Sequential Substitutions in a 68-Residue Minibinder Against a Nostoc Methyltransferase

The target was a class I SAM-dependent methyltransferase from Nostoc, shown here as a sequence that may be a single domain of the protein.

Target sequence: MFLVFLGIIYSLEVPKSVVEIGCGTGKNTLLLSQIAMKVCAIDFSAQMIEKAKEKVRSANVVFLTEDITKQWTCGNESADLVTCNLVLEHIEDLSLIFSEASRVLVKGGYFFICELHPFKQYQGTKANFQRQQESIEIPAFVHHLSEFFNTAKLHGFLLEDFKEWWHEQDKNKPPRLVSILLRM

Starting minibinder sequence: MKRIVKIYKNKDGDVIVDLNGNELELDADSPKEVFEELTYIRSQLSWVNVEPSYNPDTDIYKIVLTRK

Structure prediction before any mutation:
Amino acid sequence: MFLVFLGIIYSLEVPKSVVEIGCGTGKNTLLLSQIAMKVCAIDFSAQMIEKAKEKVRSANVVFLTEDITKQWTCGNESADLVTCNLVLEHIEDLSLIFSEASRVLVKGGYFFICELHPFKQYQGTKANFQRQQESIEIPAFVHHLSEFFNTAKLHGFLLEDFKEWWHEQDKNKPPRLVSILLRM
Amino acid sequence: MKRIVKIYKNKDGDVIVDLNGNELELDADSPKEVFEELTYIRSQLSWVNVEPSYNPDTDIYKIVLTRK
């Protein structure tokens, strides 16, 4: 996950303003703080934000405790890049997220998504329903790959890049990750 | 645009990714494995040229990225 994020994000033009949804303990936030002029890092967990602030002390980062399924505090056309990692599996209606991402991005801005590949959820839906992440109140939702693309298209995004990623030891197994780079 | 990534072990044995002077410590065992994975990921991107190299005198792996 982190190397995919690093490899793709550090291959883009230098963003001025980044909105990171689902920042957790700030692992990706630290990278973003070193390449962007400013970062707005959002998570719904105050405890995650507290740990992220300990890790990321850069003056160009603002942390917000917010529910991303509602209107984001960020203004219209205020960001060059929106990033989303391991968040969307907990969101039932992707339209809310894509609507806000399209609102806050400038024209020509990027929305980057990196999620677990849905193939494991298809297998887990039948045999392994109780994942650790589902101890949180919000359940996990299966989002088919076509749903990401169709929702993106409805909200004015163009597909810039799409990749599936395997762990090096998983040659004959399904991909572990999907990464989607969208452009306004 | 030209972007340079260096990967190496520091004197404490930590795997470091250096992003144009900004050092990130990775939870990884091998600079070579990180280098190979990053080279692969970036080589999949259609808008960039990737130039990997290794300096055996310094034990530093380097990836230079330029835009097509």

Every structure and every binding outcome described here was inferred by computation; none was measured.

The first variant carried a single substitution in the starting design, which served as the initial incumbent: Lys68 to Arg, at the end of the chain. Binder Lys68 lay in a loop and made no lasting contact with the target. Predicted affinity was essentially unchanged, and the incumbent was kept. Arg68 found no steady partner either, and the only recorded difference was the loss of binder Ile41's contact with target Gly7. Exchanging one positive charge for another away from the target would be expected to matter little.

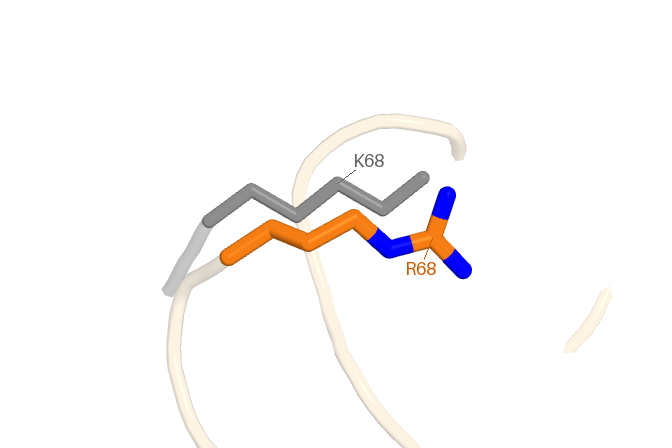
Close-up of Lys68 to Arg, with the old side chain in gray and the new one in orange; no target residue is close enough to be drawn. Each close-up shows one of several predicted models, with close polar atoms joined by dashes; a bond that most other predictions lack is treated as absent in the text.

The next variant combined three substitutions: Arg3 to Tyr, Leu24 to Met and Leu45 to Phe. In the incumbent, binder Arg3 on strand 1 lay against target Tyr10, and its side chain hydrogen-bonded to the backbone of target Leu12. Binder Leu24 on strand 3 covered target Leu30, Leu31 and Gln34, while Leu45, in the loop after the helix, rested on target Ile8. Predicted affinity decreased, and the incumbent stayed in place. The variant's binding arrangement could not be modelled reliably, so its new contacts cannot be described. Three sites changed together, and the loss cannot be assigned to any one of them.

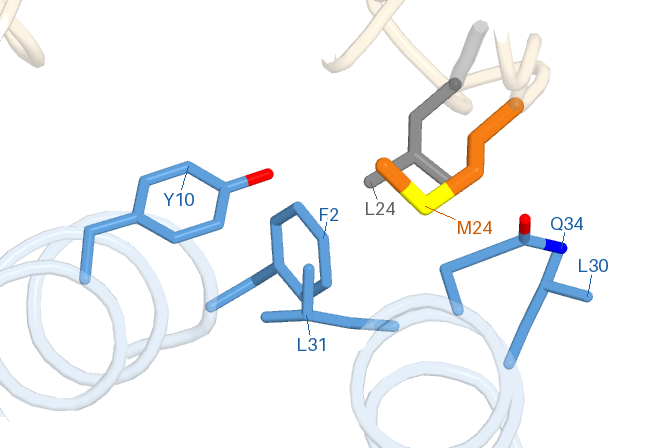
Close-up of Leu24 to Met, with target residues Phe2, Tyr10, Leu30, Leu31 and Gln34.

A single substitution then returned to the first of those sites: Arg3 to His. The residue being replaced was the same arginine, in contact with target Tyr10 and bonded to the backbone of target Leu12. Predicted affinity decreased here too, so the incumbent was retained. No trustworthy placement emerged for His3. Histidine is shorter than arginine and less reliably charged, which may have left it a poorer replacement for both contacts.

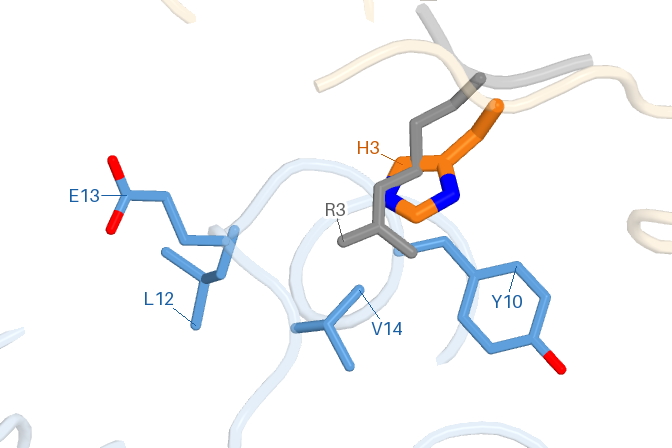
Close-up of Arg3 to His, with target residues Tyr10, Leu12, Glu13 and Val14.

On strand 2, the substitution was Leu19 to Ile. Binder Leu19 sat against target Leu6 and Tyr10, an apolar contact near the middle of the interface. The change lowered predicted affinity, and the incumbent was not replaced. The model gave no dependable position for Ile19. Isoleucine is as greasy as leucine and equal in size, so the likelier cause is its different branching, which would present another shape to the same two target residues.

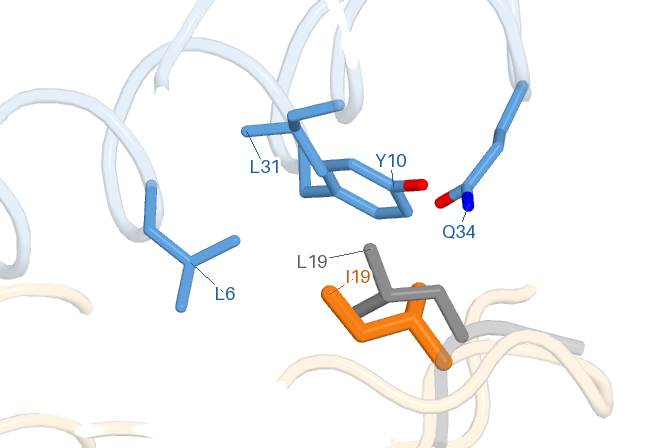
Close-up of Leu19 to Ile, with target residues Leu6, Tyr10, Leu31 and Gln34.

Leu45 to Phe was next tried alone. The original leucine touched target Ile8 from its loop. This time predicted affinity decreased greatly, and the incumbent was carried forward. Phe45 could not be placed with confidence. The aromatic ring is larger than leucine's side chain and may have been too bulky for the space beside target Ile8.

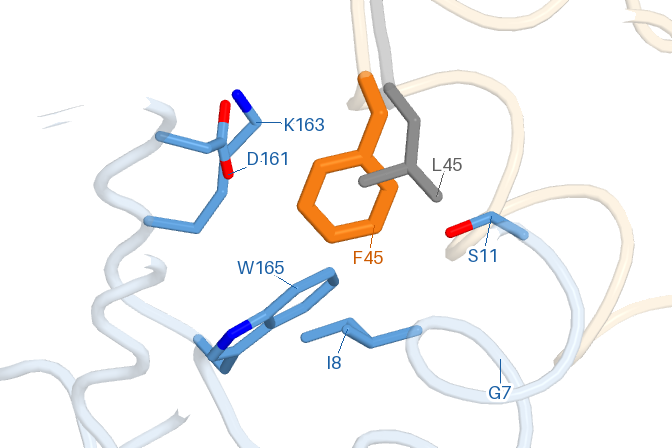
Close-up of Leu45 to Phe, with target residues Gly7, Ile8, Ser11, Asp161, Lys163 and Trp165.

Another triple variant brought together Leu19 to Val, Glu23 to Tyr and Leu38 to Ile. Binder Leu19 met target Leu6 and Tyr10; Glu23 on strand 3 only grazed target Gln34; and Leu38 on helix 1 contacted target Leu3 and Leu6. There was a large decrease in predicted affinity, leaving the incumbent as it was. No reliable complex was obtained. Two of the changes altered the shape of leucines facing target Leu6, which may have contributed, but the three effects cannot be separated.

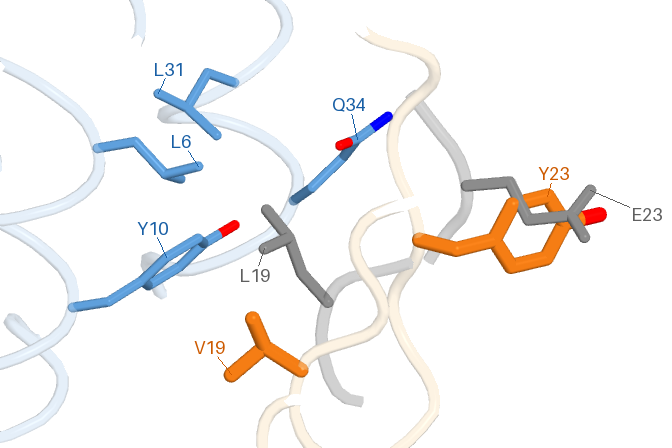
Close-up of Leu19 to Val and Glu23 to Tyr, with target residues Leu6, Tyr10, Leu31 and Gln34.

The following variant contained Ile4 to Pro, Leu19 to Gln and Leu45 to Arg. Binder Ile4 on strand 1 had only slight contact with target Tyr10, whereas Leu19 covered target Leu6 and Tyr10 and Leu45 covered target Ile8. Predicted affinity again fell by a large margin, and the incumbent held. The new contacts could not be modelled dependably. Proline is poorly suited to a strand, and the other two substitutions put polar or charged groups at apolar contacts; any of these could have been responsible.

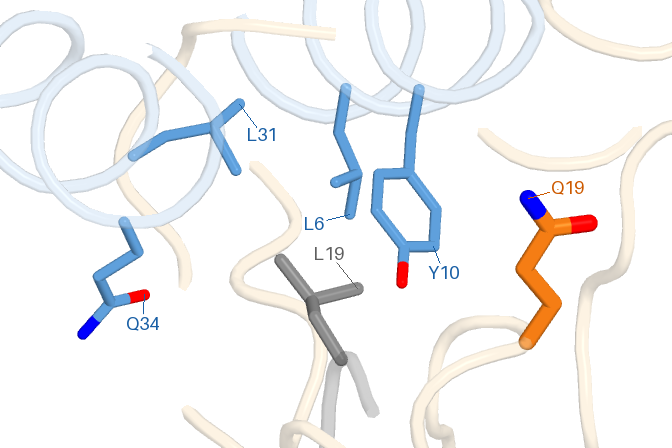
Close-up of Leu19 to Gln, the variant laid onto the earlier design's pose, with target residues Leu6, Tyr10, Leu31 and Gln34.

Three substitutions to alanine were then combined: Met1 to Ala, Ile4 to Ala and Val34 to Ala. Binder Met1, at the start of the chain, lay on target Leu12 and Glu13. Ile4 touched target Tyr10 lightly, and Val34 on helix 1 did the same to target Leu3. Predicted affinity increased greatly, and this variant became the new incumbent. Ala1 no longer held a steady contact, while Ala4 and Ala34 kept their light ones. Elsewhere, binder Arg3 added a hydrogen bond to the backbone of target Tyr10, Leu26 reached target Leu3, and Trp47 hydrogen-bonded to target Ser11. Against these, Leu38 lost target Leu3, Ile41 lost target Gly7, and Arg42 lost its hydrogen bond to target Ser11. Smaller side chains may have let the binder settle differently, but the contacts do not show which substitution mattered.

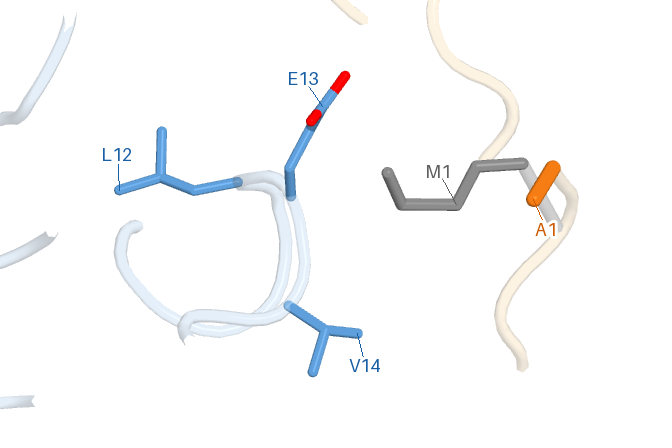
Close-up of Met1 to Ala, with target residues Leu12, Glu13 and Val14.

With that design as the incumbent, the substitution Arg42 to Tyr was made on helix 1. Binder Arg42 was by now in contact with target Gly7 alone. Predicted affinity increased greatly once more, and the variant became the incumbent. Tyr42 contacted both target Gly7 and Ser11, and binder Trp47 also gained contact with target Ser11. In exchange, Leu65 let go of target Ser11, and Arg67 lost its salt bridge with target Glu13. A plausible reason is that the flat aromatic ring covered this small-residue patch better than a flexible charged chain.

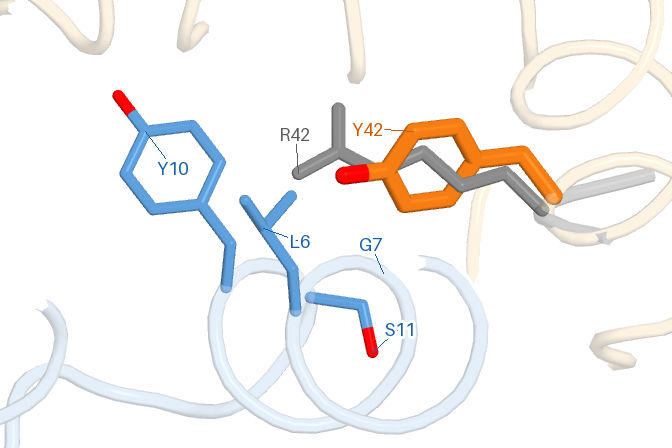
Close-up of Arg42 to Tyr, with target residues Leu6, Gly7, Tyr10 and Ser11.

The next variant joined Leu19 to Phe, Asn22 to Gln and Leu26 to Met. Binder Leu19 lay against target Leu6 and Tyr10; Asn22 on strand 3 touched target Gln34 and hydrogen-bonded to its backbone through its side chain; Leu26, on the same strand, covered target Phe2 and Leu3. Predicted affinity decreased greatly, and the incumbent remained. Phe19 exchanged target Leu6 for Leu31, Gln22 lost the hydrogen bond, and Met26 kept both its partners. Binder Glu23 lost its backbone hydrogen bond to target Gln34, and Leu24 lost target Leu31 and Gln34. The larger side chains may have disturbed this edge, though their separate shares are unknown.

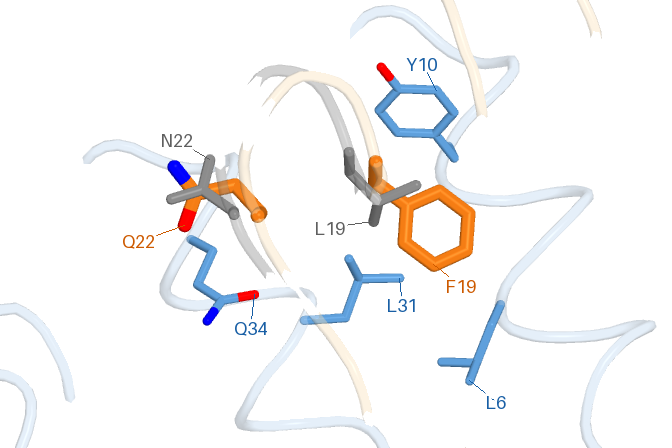
Close-up of Leu19 to Phe and Asn22 to Gln, with target residues Leu6, Tyr10, Leu31 and Gln34.

Leu45 to Glu was tested by itself. Binder Leu45 still rested on target Ile8. Predicted affinity decreased, and the incumbent was retained. Glu45 nevertheless stayed against target Ile8 and hydrogen-bonded to target Ser11, while binder Ile41 and Arg67 gained contacts with target Gly7 and Glu13. The contacts alone therefore do not account for the loss; the cost of placing a negative charge beside an apolar residue is one possibility.

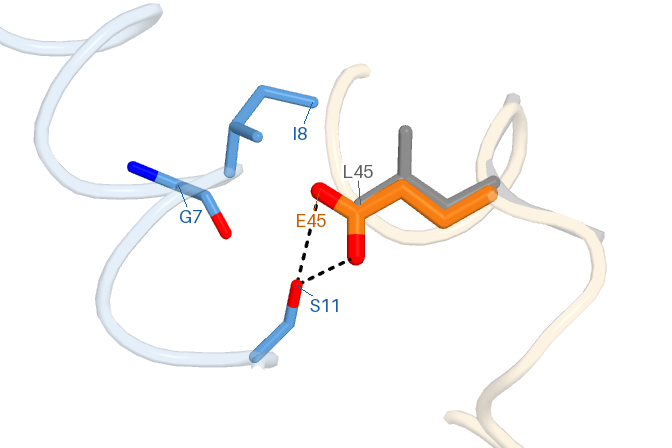
Close-up of Leu45 to Glu, with target residues Gly7, Ile8 and Ser11.

On strand 3, the substitution was Leu26 to Ser, replacing a leucine that covered target Phe2 and Leu3. Predicted affinity barely moved, and the incumbent was kept. Ser26 only brushed target Leu3. Hydrogen bonds from binder Asn22 and Glu23 to target Gln34 disappeared, as did Leu38's contact with target Leu6. In return, binder Val17 met target Leu6, Asp27 formed a salt bridge with target Lys27, and Tyr42 hydrogen-bonded to the backbone of target Gly7. These gains may have offset the smaller, more polar side chain.

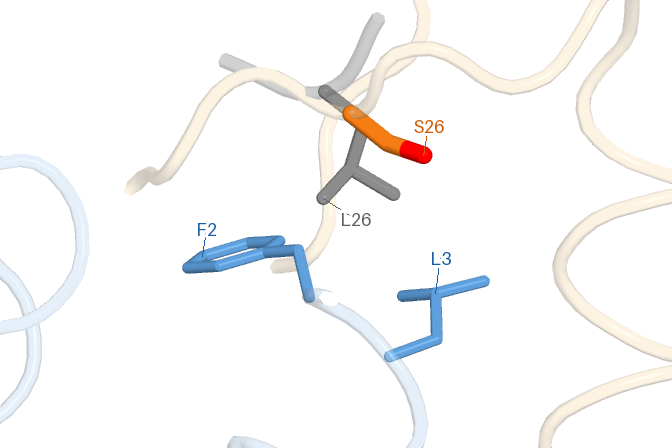
Close-up of Leu26 to Ser, with target residues Phe2 and Leu3.

Arg67 to Thr altered strand 5, where the binder arginine had only light contact with target Ser11, Leu12 and Glu13. Predicted affinity was about the same, and the incumbent did not change. Thr67 made no steady contact. Little was lost, presumably because the arginine had contributed little in this design.

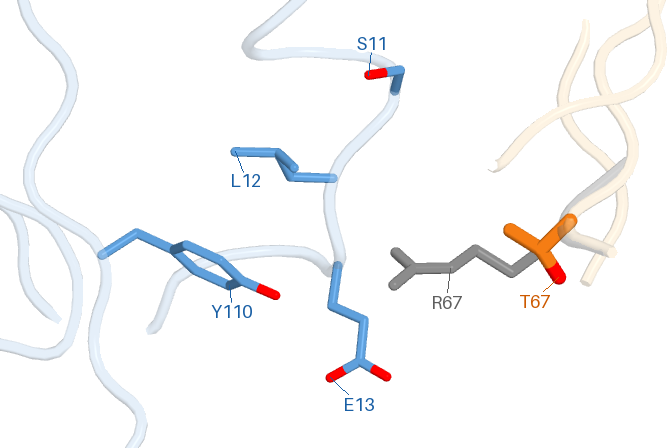
Close-up of Arg67 to Thr, with target residues Ser11, Leu12, Glu13 and Tyr110.

Ala34 to Leu enlarged a helix 1 residue that merely skimmed target Leu3. Predicted affinity decreased, and the incumbent was kept. Leu34 did make firmer contact with target Leu3, binder Asn20 gained a backbone hydrogen bond to target Tyr10, and Arg67 regained its salt bridge with target Glu13. However, binder Leu19 lost target Leu6 and Leu26 lost target Leu3. The added bulk probably displaced neighboring contacts worth more than the new ones.

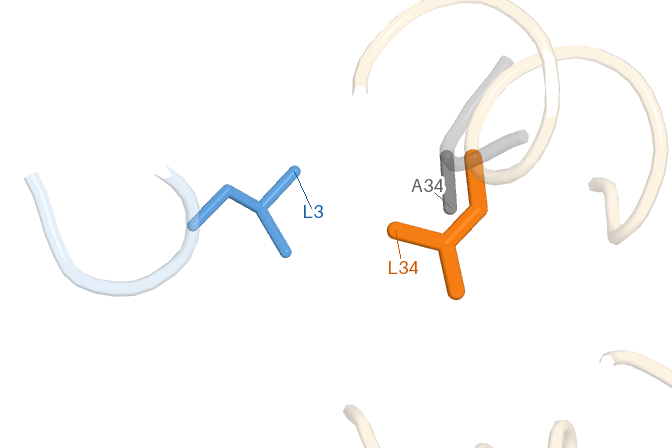
Close-up of Ala34 to Leu, with target residue Leu3.

Leu19 to His again replaced the strand 2 leucine that lay on target Leu6 and Tyr10. The drop in predicted affinity was large, and the incumbent stood. His19 held no steady contact; binder Arg3 and Val5 both lost target Tyr10, and Leu24 lost target Gln34. A more polar ring appears ill suited to this apolar site.

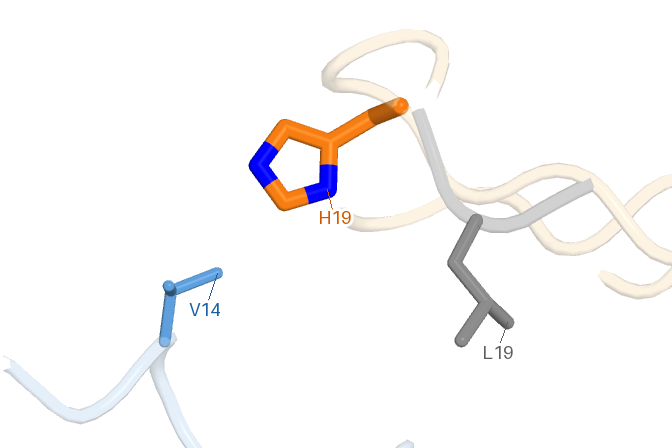
Close-up of Leu19 to His, the old binder laid onto the new pose, with target residue Val14.

Ile41 to Tyr changed a helix 1 residue that covered target Leu3, Val4 and Trp165. Predicted affinity decreased greatly, and the incumbent was retained. No dependable arrangement was found for Tyr41. Its larger, partly polar side chain may not have fitted where isoleucine had touched three apolar residues.

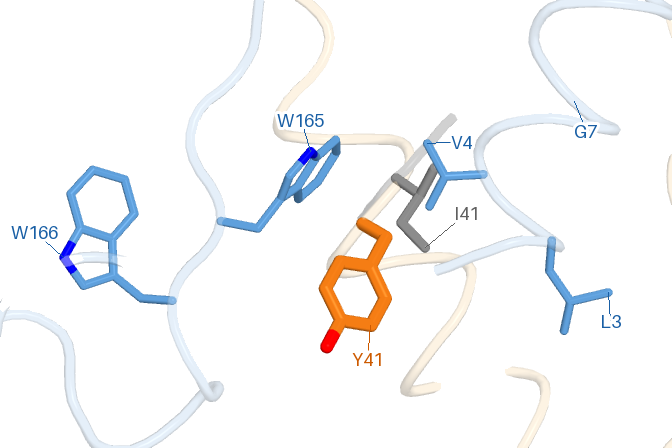
Close-up of Ile41 to Tyr, with target residues Leu3, Val4, Gly7, Trp165 and Trp166.

The best design overall was thus the incumbent carrying Met1 to Ala, Ile4 to Ala, Val34 to Ala and Arg42 to Tyr, with a predicted affinity far above that of the starting design.

Final minibinder sequence: AKRAVKIYKNKDGDVIVDLNGNELELDADSPKEAFEELTYIYSQLSWVNVEPSYNPDTDIYKIVLTRK

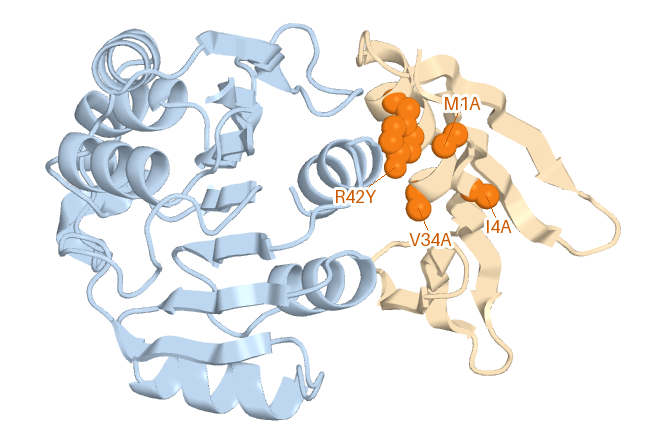
The whole final complex, with the target in pale blue, the binder in pale orange and the side chains that differ from the start as orange spheres.

Taken together, the predictions favored a binder that presents closely fitted apolar side chains to the target's first helix. Leucine was preferred at binder position 19, against target Leu6 and Tyr10: isoleucine and histidine each lowered predicted affinity alone, and valine, glutamine and phenylalanine appeared only in combinations that also did worse. Leucine was likewise favored at position 45, beside target Ile8, over phenylalanine or glutamate, and isoleucine at position 41 over tyrosine. Position 42 favored an aromatic tyrosine over arginine, next to target Gly7 and Ser11. Arginine was favored over histidine at position 3, where it served target Tyr10 and the backbone of target Leu12. Small alanine was preferred to leucine at position 34; the benefit of alanine at positions 1 and 4 remains unproven individually, because those changes arrived together with the one at 34. Asn22 and Leu24 made consistent contacts around target Gln34, but were altered only alongside other residues, so their importance is only suggested. Positions 26, 67 and 68 tolerated the single substitutions tried. What the predictions advised against was added bulk at positions 34, 41 and 45, and polar or charged groups at the apolar contacts of 19 and 45, even where a new hydrogen bond seemed to compensate.